# A nanobody against an ABM domain protein

Our target is an ABM domain-containing protein. The site we are looking at is a largely helical surface, with some strand alongside, and our binder is a nanobody, a single antibody domain.

Here is the target: MALKLIAEDFIQPDCIDSVLPLYQELVEKTRTEAGCIAYDLYHDHKQIGHFVFIEEWVDRSALERHVQSEHFQRLVPQIDQYQTQAGRFTHLHGFETLLPNKEDQ

And here is the starting binder: EVQLVESGGGVVQPGGSLRLSCAASGFTISGLWLYWYRQAAGIERELIASIDPDGTTKYVDSVKGRFTISRDNSENTMYLQMNSLRAEDTGLYYCATYIASDDRRQTVWGQGTLVTVSS

The two are predicted to dock like this:
Amino acid sequence: MALKLIAEDFIQPDCIDSVLPLYQELVEKTRTEAGCIAYDLYHDHKQIGHFVFIEEWVDRSALERHVQSEHFQRLVPQIDQYQTQAGRFTHLHGFETLLPNKEDQ
Amino acid sequence: EVQLVESGGGVVQPGGSLRLSCAASGFTISGLWLYWYRQAAGIERELIASIDPDGTTKYVDSVKGRFTISRDNSENTMYLQMNSLRAEDTGLYYCATYIASDDRRQTVWGQGTLVTVSS
């Protein structure tokens, strides 16, 4: 089953120009990975420095390979030095997984 | 608690050598990518060397041929051998790695060890 997650970074506003090329390379290279369904980066227009990744992966192995990739391992620590707080990760399931089993209707 | 602790910094003359160590505790370095960064006064922290889990190394041009990153997974420690040191190598040297699990995703940094190359 595909994995969907949200990853949030909190970047010092004065350092945004320093992170943009790092984010650009990270997004570009991640989108070429086998098993990457979506890897999209947004900035929060009401909170300067708040960046949100919306990600979808074919399975957990694809996500694990992403974290171990050369581009992730080289770029993410460099980005992290500019964070004002720890990033946040939210693993998502479709709300339908909370519904009763259809067979029991 | 996860930690990285650097050691081996000091004062050396130009052309001298130092060996930095980075000891990990609270986690194992096996399977992780390991990094050295440096920060000169008034400059942002710069990635200078990396070593992947298989031992493949990469360096920025300014240190290539003079610095050697290595790892000893059995001692849970990585090293930076610095040869032919120059005044511009003066700065704080940090080791780093990235730890990922469902419960924890973070870059772990050491506190830094100071290297001064004085003429």

Residues are numbered sequentially along each chain, without an antibody numbering scheme. Every structure here is predicted, and every verdict on binding is inferred from those predictions, with nothing measured.

At the outset, the binder's CDR1 loop presents Trp33 and Tyr35 to the target around Gln73. From CDR3, Tyr98 covers the target's Val67, Phe72 and Val76, while Arg105 lies against its Phe89. CDR2 and the framework also contribute. Each mutant is built on the best design so far, the incumbent, and judged against it.

## The CDR3 loop

In the R104L mutant, the predicted interaction with the target is greatly strengthened. The binder's Arg104 has no lasting partner, whereas leucine rests against His91 on a target strand. The binder also repositions, bringing its framework Tyr37 and Leu47 to the target's Pro77. A compact hydrophobic side chain plausibly suits the histidine ring better than a long, charged one, though the new pose may matter too. R104L is carried forward, and this mutant becomes the incumbent.

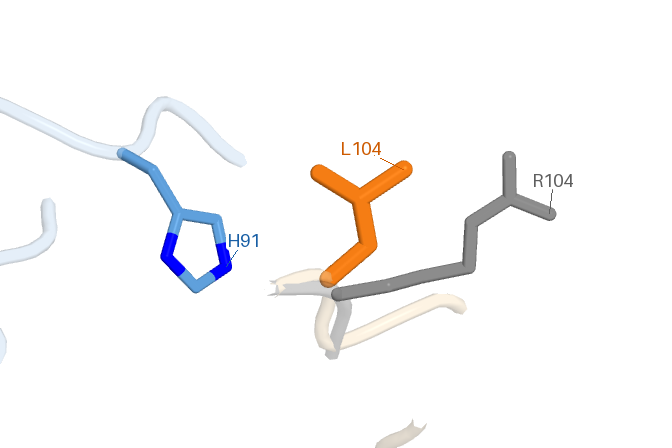
R104L beside target His91, with the old side chain in gray, the new one in orange and the target in blue. These views use one predicted model apiece and draw its polar contacts as dashes; the text counts only contacts that most of the models share.

The A100F mutant shows poorer predicted binding. The binder's Ala100 sits against the target's Glu64 and Val67. Phenylalanine keeps Val67 and trades Glu64 for Leu63, but the binder moves, and its Tyr37 gives up a hydrogen bond to the backbone of target Pro77. The ring finds hydrophobic company, apparently at a price elsewhere.

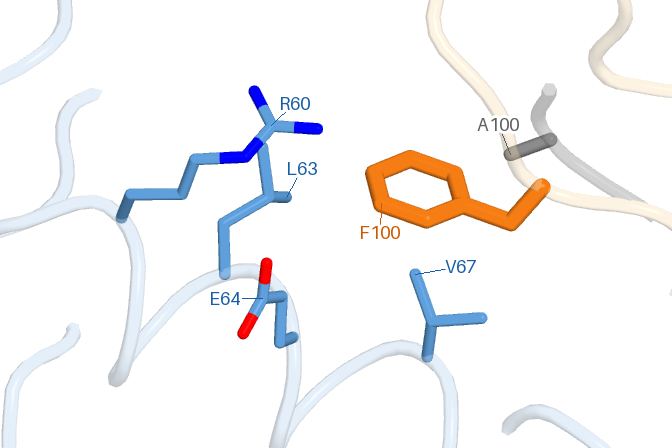
A100F among target Arg60, Leu63, Glu64 and Val67.

Think of D103N as a large downgrade to predicted binding. The binder's Asp103 forms a salt bridge with target Arg60, and its backbone hydrogen-bonds to target His91. With asparagine, both links disappear and the pose changes. The two side chains have nearly the same shape, so the missing negative charge is the likely cause.

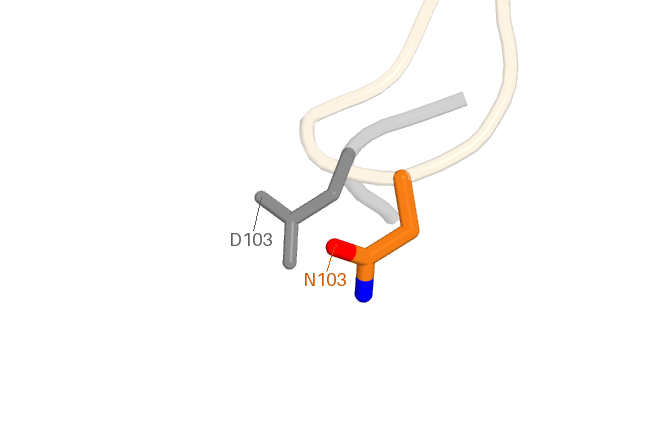
D103N, with the old binder overlaid on the new pose.

## CDR1 and CDR3 along the helical face

The W33Y/L104N mutant should bind far less avidly than the incumbent, according to the prediction. Tyrosine at binder position 33 keeps tryptophan's contacts with target Gln68 and Gln73 and adds Glu70. The polar Asn104, however, lets go of target His91. That fits a preference for leucine here, but we cannot separate the two mutations.

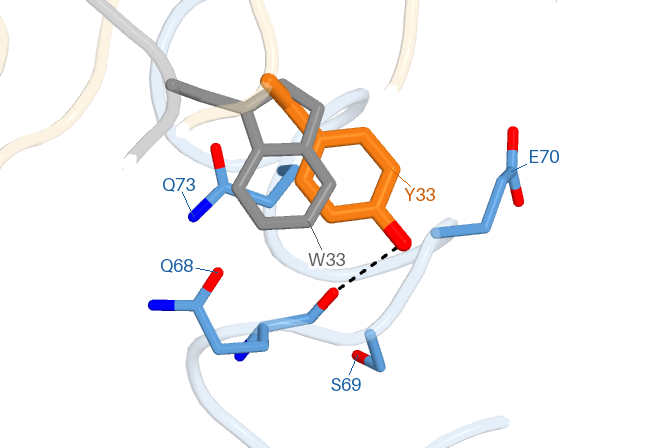
W33Y beside target Gln68, Ser69, Glu70 and Gln73.

If the binder acquires Y35W/R105Y, the complex is expected to be much less stable. Tryptophan at 35 touches target Gln73 and Pro77, but lacks tyrosine's hydrogen bonds to Gln73. Tyrosine at 105 lies against target Leu5, Leu63 and Phe89, giving up the incumbent's salt bridge to Glu55 and backbone hydrogen bond to His91. Either loss of polar pairing could be responsible.

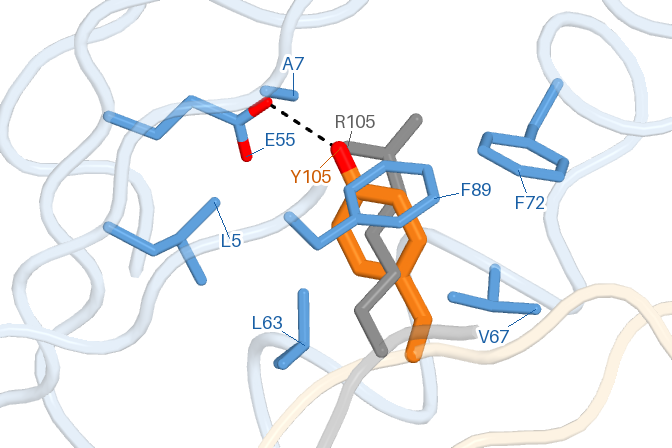
R105Y among target residues including Leu5, Glu55, Leu63 and Phe89.

When you put Y35S/R105Y into the binder, predicted affinity falls sharply. The binder's Ser35, probably too short to reach, leaves target Gln73 and Pro77. Its Tyr105 touches target Phe89 and hydrogen-bonds to His91, but the salt bridge to Glu55 is again missing, and the binder settles differently. Neither mutation can be blamed alone.

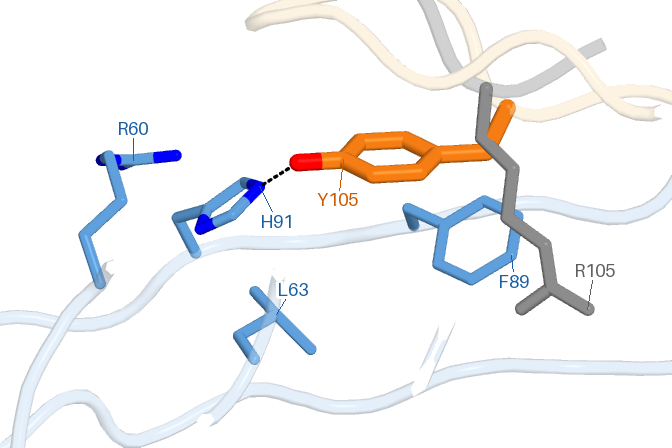
R105Y with target Arg60, Leu63, Phe89 and His91.

In the W33Y/Y98M mutant, the modelled interaction is greatly weakened. The incumbent's Tyr98 lies across target Phe72, Val76 and Pro77 and hydrogen-bonds to Asp80. Methionine keeps the hydrophobic contacts but cannot donate that bond. Meanwhile, the binder's Tyr33 exchanges target Gln68 for Glu70 and the pose moves, so several explanations remain open.

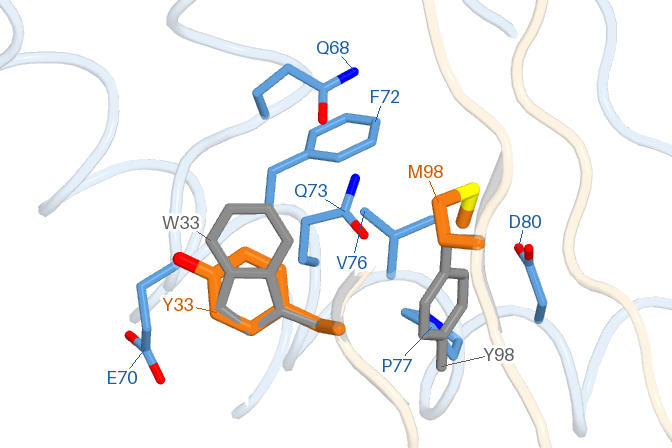
W33Y/Y98M with target residues including Gln68, Glu70, Phe72, Val76 and Asp80.

## Binder positions 103 and 104

The D103T/L104R mutant shows much poorer predicted binding. It cannot be placed reliably on the target, so we have no new contacts to read. We do know that it removes the binder side chains that meet target Arg60 and His91. It also makes the loop more positive near that arginine, which may be unfavorable.

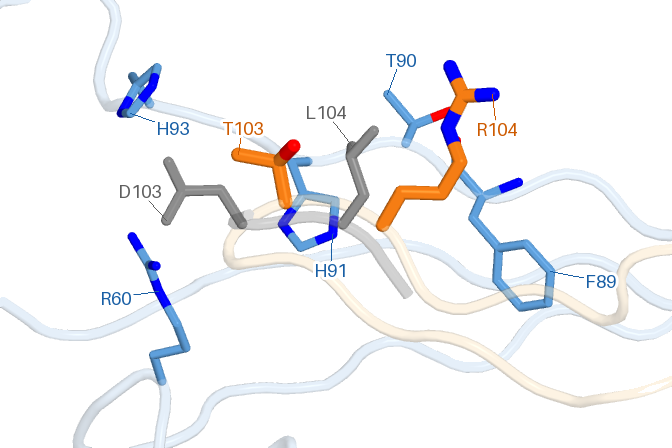
D103T/L104R overlaid on the incumbent's pose, near target Arg60, Phe89 and His91.

Think of D103S as a major downgrade to computed binding. In a shifted pose, the binder's Ser103 only grazes target Phe89, and the links to Arg60 and His91 are gone. Serine, like asparagine, is polar but neutral, which strengthens the inference that this incumbent depends on the charge.

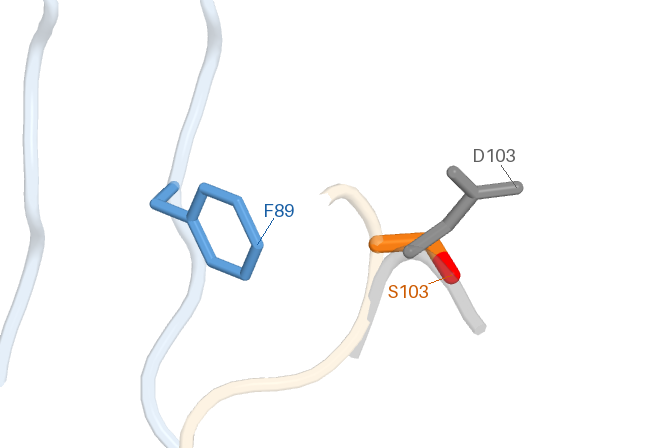
D103S beside target Phe89.

The D103T/L104Y mutant is expected to bind much less avidly than the incumbent. No trustworthy arrangement of the complex emerges, so contacts cannot explain the result. Whatever a ring at binder position 104 might offer, it does not rescue a loop that lacks Asp103.

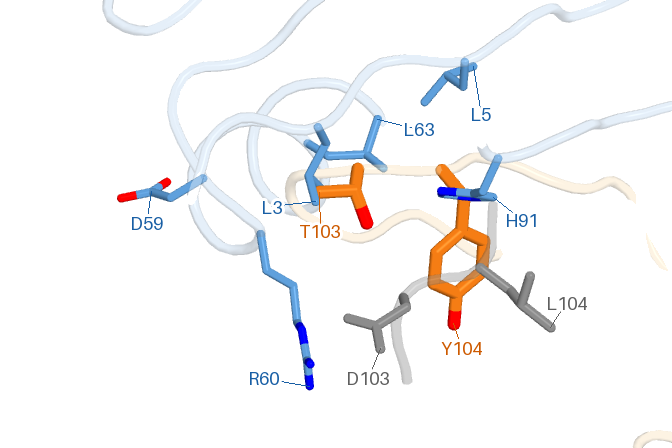
D103T/L104Y overlaid on the incumbent's pose, near target Leu5, Arg60, Leu63 and His91.

## The patch around target Asp80

Assuming the binder acquires D52N/Y98F, the complex is predicted to be far less stable. Position 52, in the binder's CDR2, makes no consistent contact before or after. Phenylalanine at 98 touches target Val67, Phe72 and Val76, but loses Pro77 and the hydrogen bond to Asp80 as the binder moves. The missing hydroxyl is the natural suspect, although this pair does not isolate it.

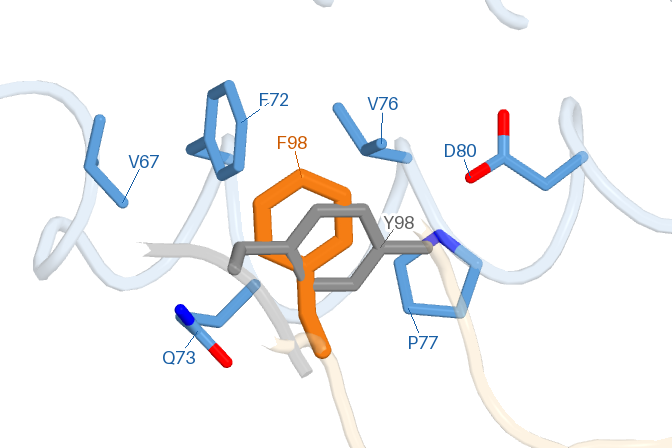
Y98F in the double mutant, with target Val67, Phe72, Val76, Pro77 and Asp80.

When you put T107K into the binder, computed affinity drops steeply. The incumbent's Thr107 only brushes target Asp80 and Phe89, and you might expect lysine to pair with the aspartate. Instead, the mutant has no dependable pose. Perhaps a long, charged side chain fits poorly here, but those faint contacts do not tell us.

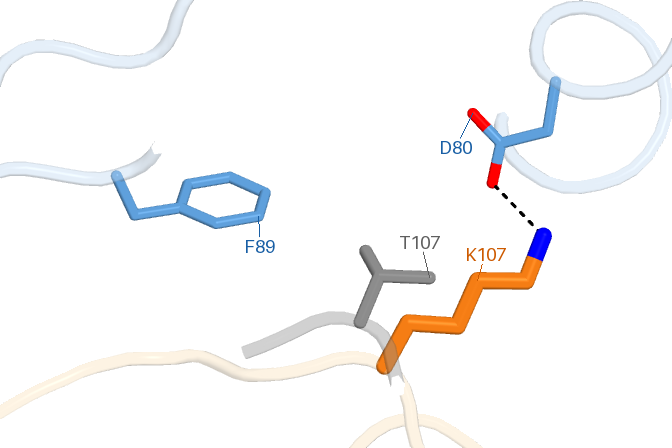
T107K near target Asp80 and Phe89.

In the single mutant Y98F, the predicted interaction is severely weakened. Only the hydroxyl of the binder's Tyr98 is removed, yet the binder's position becomes uncertain. So this mutation does harm without D52N, and the lost hydrogen bond to target Asp80 is the simplest explanation.

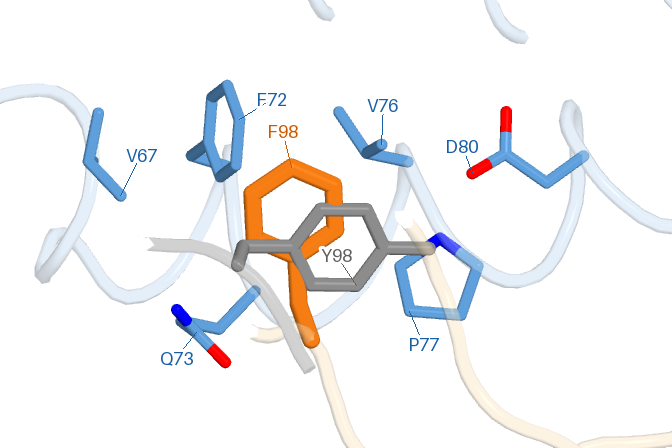
Y98F alone, with target Val67, Phe72, Val76, Pro77 and Asp80.

## Across the site, from target Arg60 to His91

The A100F/R105S mutant shows poorer modelled binding. The binder's Phe100 spreads over target Arg60, Leu63, Val67 and Phe89, while Ser105 retains only Phe89 from arginine's broad set of partners. The ring may partly fill in for the arginine in the shifted pose. Since A100F also loses by itself, we cannot assign the decline to R105S.

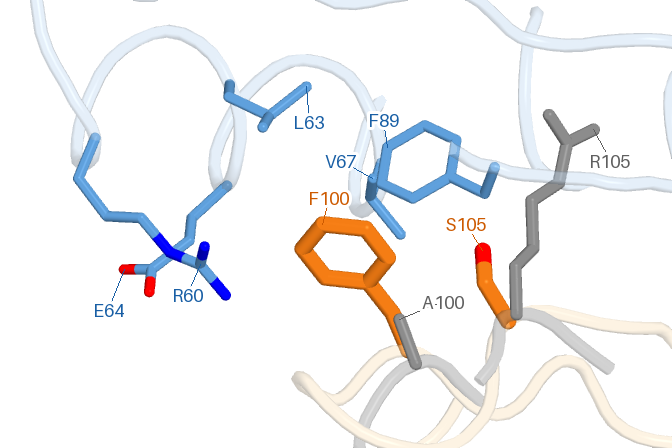
A100F/R105S with target Arg60, Leu63, Glu64, Val67 and Phe89.

Think of S101D/L104I as a large downgrade to expected binding. Binder position 101 stays marginal, skimming target Glu64 as serine and Phe89 as aspartate. Isoleucine at 104 loses target His91, and the pose changes. Its branch next to the backbone may suit the loop less well than leucine's shape does, but the added charge could equally be at fault.

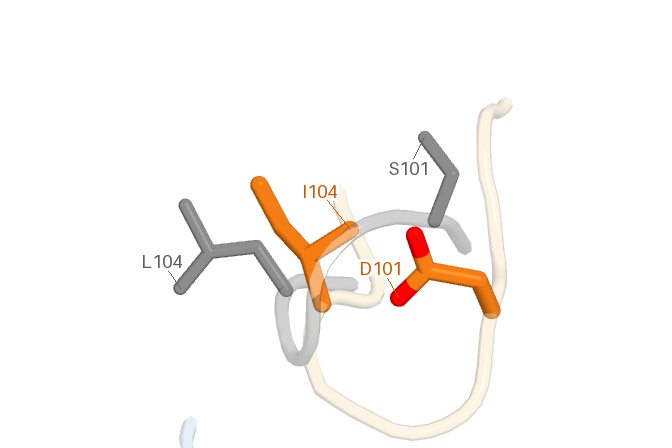
S101D/L104I, with the old binder overlaid on the new pose.

The Y98I mutant is predicted to bind far less avidly than the incumbent. Isoleucine still covers target Phe72, Val76 and Pro77, but no longer reaches Asp80, and the binder's Leu104 slips off target His91. As with methionine and phenylalanine, hydrophobic character alone seems insufficient at position 98.

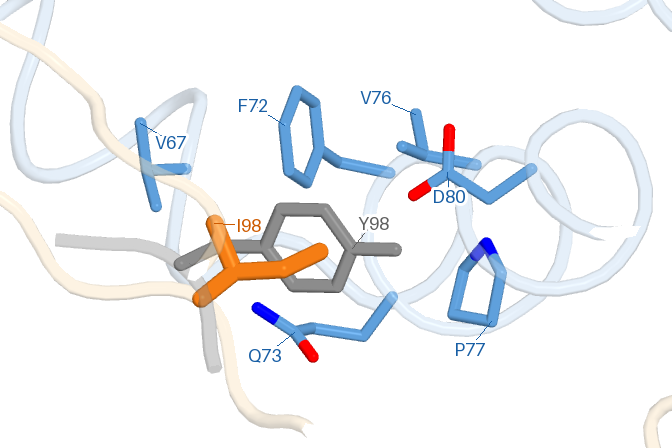
Y98I among target residues including Phe72, Val76, Pro77 and Asp80.

If the binder acquires Y35F/A100F, the complex is expected to be more stable. The binder's Phe35 rests on target Gln73 without tyrosine's hydrogen bonds, and Phe100 meets target Arg60, Leu63 and Val67, where alanine meets Glu64 and Val67. The binder shifts, and its Trp33 now hydrogen-bonds to the side chain and backbone of target Gln68.

Remember that A100F alone loses to the same incumbent, so Y35F makes the difference when Phe100 is present. Perhaps releasing the bonds to Gln73 lets the binder settle around the larger ring. Whether Y35F helps alone is untested. Both mutations join R104L in the new incumbent.

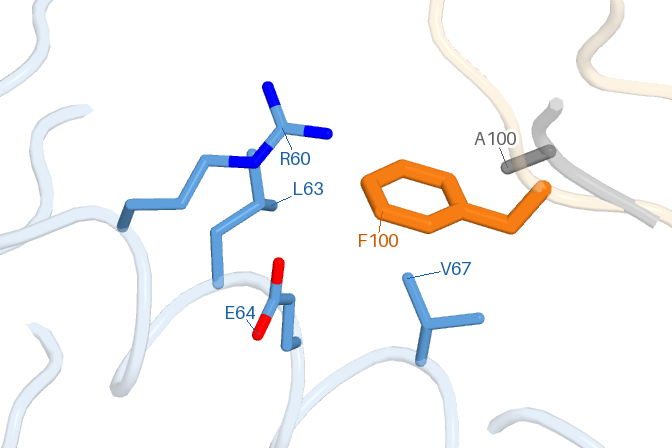
A100F in the double mutant, with target Arg60, Leu63, Glu64 and Val67.

When you put T107V into this binder, predicted affinity falls. In the new incumbent, Thr107 lies against target Pro77 and Asp80 and hydrogen-bonds to the latter. Valine is similar in size but has no hydroxyl, and it keeps neither partner. The pose moves, and the binder's Trp33 loses its bonds to target Gln68. The threonine hydroxyl probably helps hold this arrangement, and Thr107 stays.

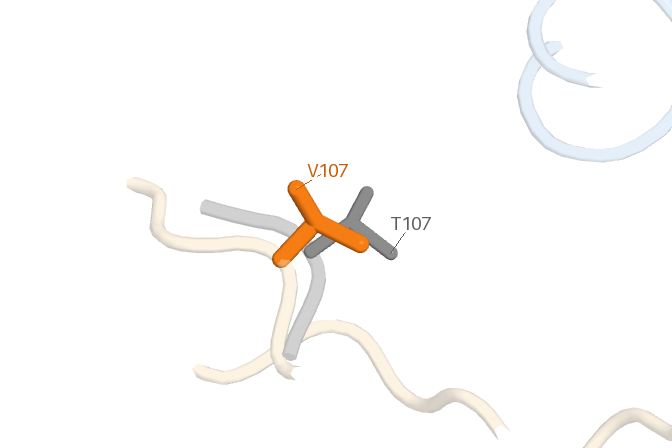
T107V, with the old binder overlaid on the new pose.

## The interface as a whole

The best design overall is Y35F/A100F/R104L. Its predicted binding is far better than the starting binder's, and its interface is modelled with confidence.

Here is its sequence: EVQLVESGGGVVQPGGSLRLSCAASGFTISGLWLFWYRQAAGIERELIASIDPDGTTKYVDSVKGRFTISRDNSENTMYLQMNSLRAEDTGLYYCATYIFSDDLRQTVWGQGTLVTVSS

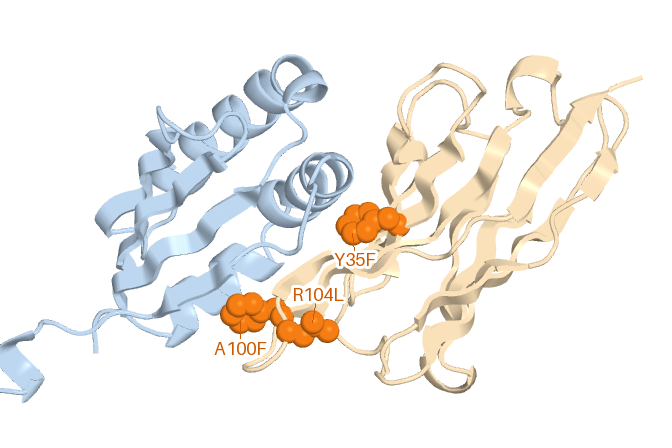
The final complex, with the target in pale blue, the binder in pale orange and the side chains that differ from the start as orange spheres.

So what does this target want? The predictions favor aromatic side chains along its helices: binder Trp33 and Phe35 at target Gln73, Tyr98 over target Val67, Phe72 and Val76, and Phe100 against target Arg60, Leu63 and Val67. Phe100 is favored only in the company of Phe35. Around these, binder Lys58 pairs with target Glu70, while framework Tyr37, Glu44, Arg45 and Trp109 engage the target's stretch from Gln78 to Tyr82.

The predictions also favor a hydroxyl for target Asp80 and an acidic partner for target Arg60. The pose decides who supplies them: binder Tyr98 and Asp103 with R104L alone, but Thr107 and Asp102 in the final design. Leucine is favored at binder position 104, although its contact with target His91 does not feature in the final interface. There, binder Arg105 engages target His91 and Phe89, despite lying near the like charge of Arg60.

What the predictions discourage is neutralizing the binder's Asp103, replacing its Tyr98 with a purely hydrophobic residue, or putting lysine or valine at 107. Replacements for its Trp33 and Arg105, and tryptophan or serine at 35, also fare poorly, though they are tried only in pairs. Overall, they favor rings on the target's helical surface, with the polar partners of its Arg60 and Asp80 kept in place.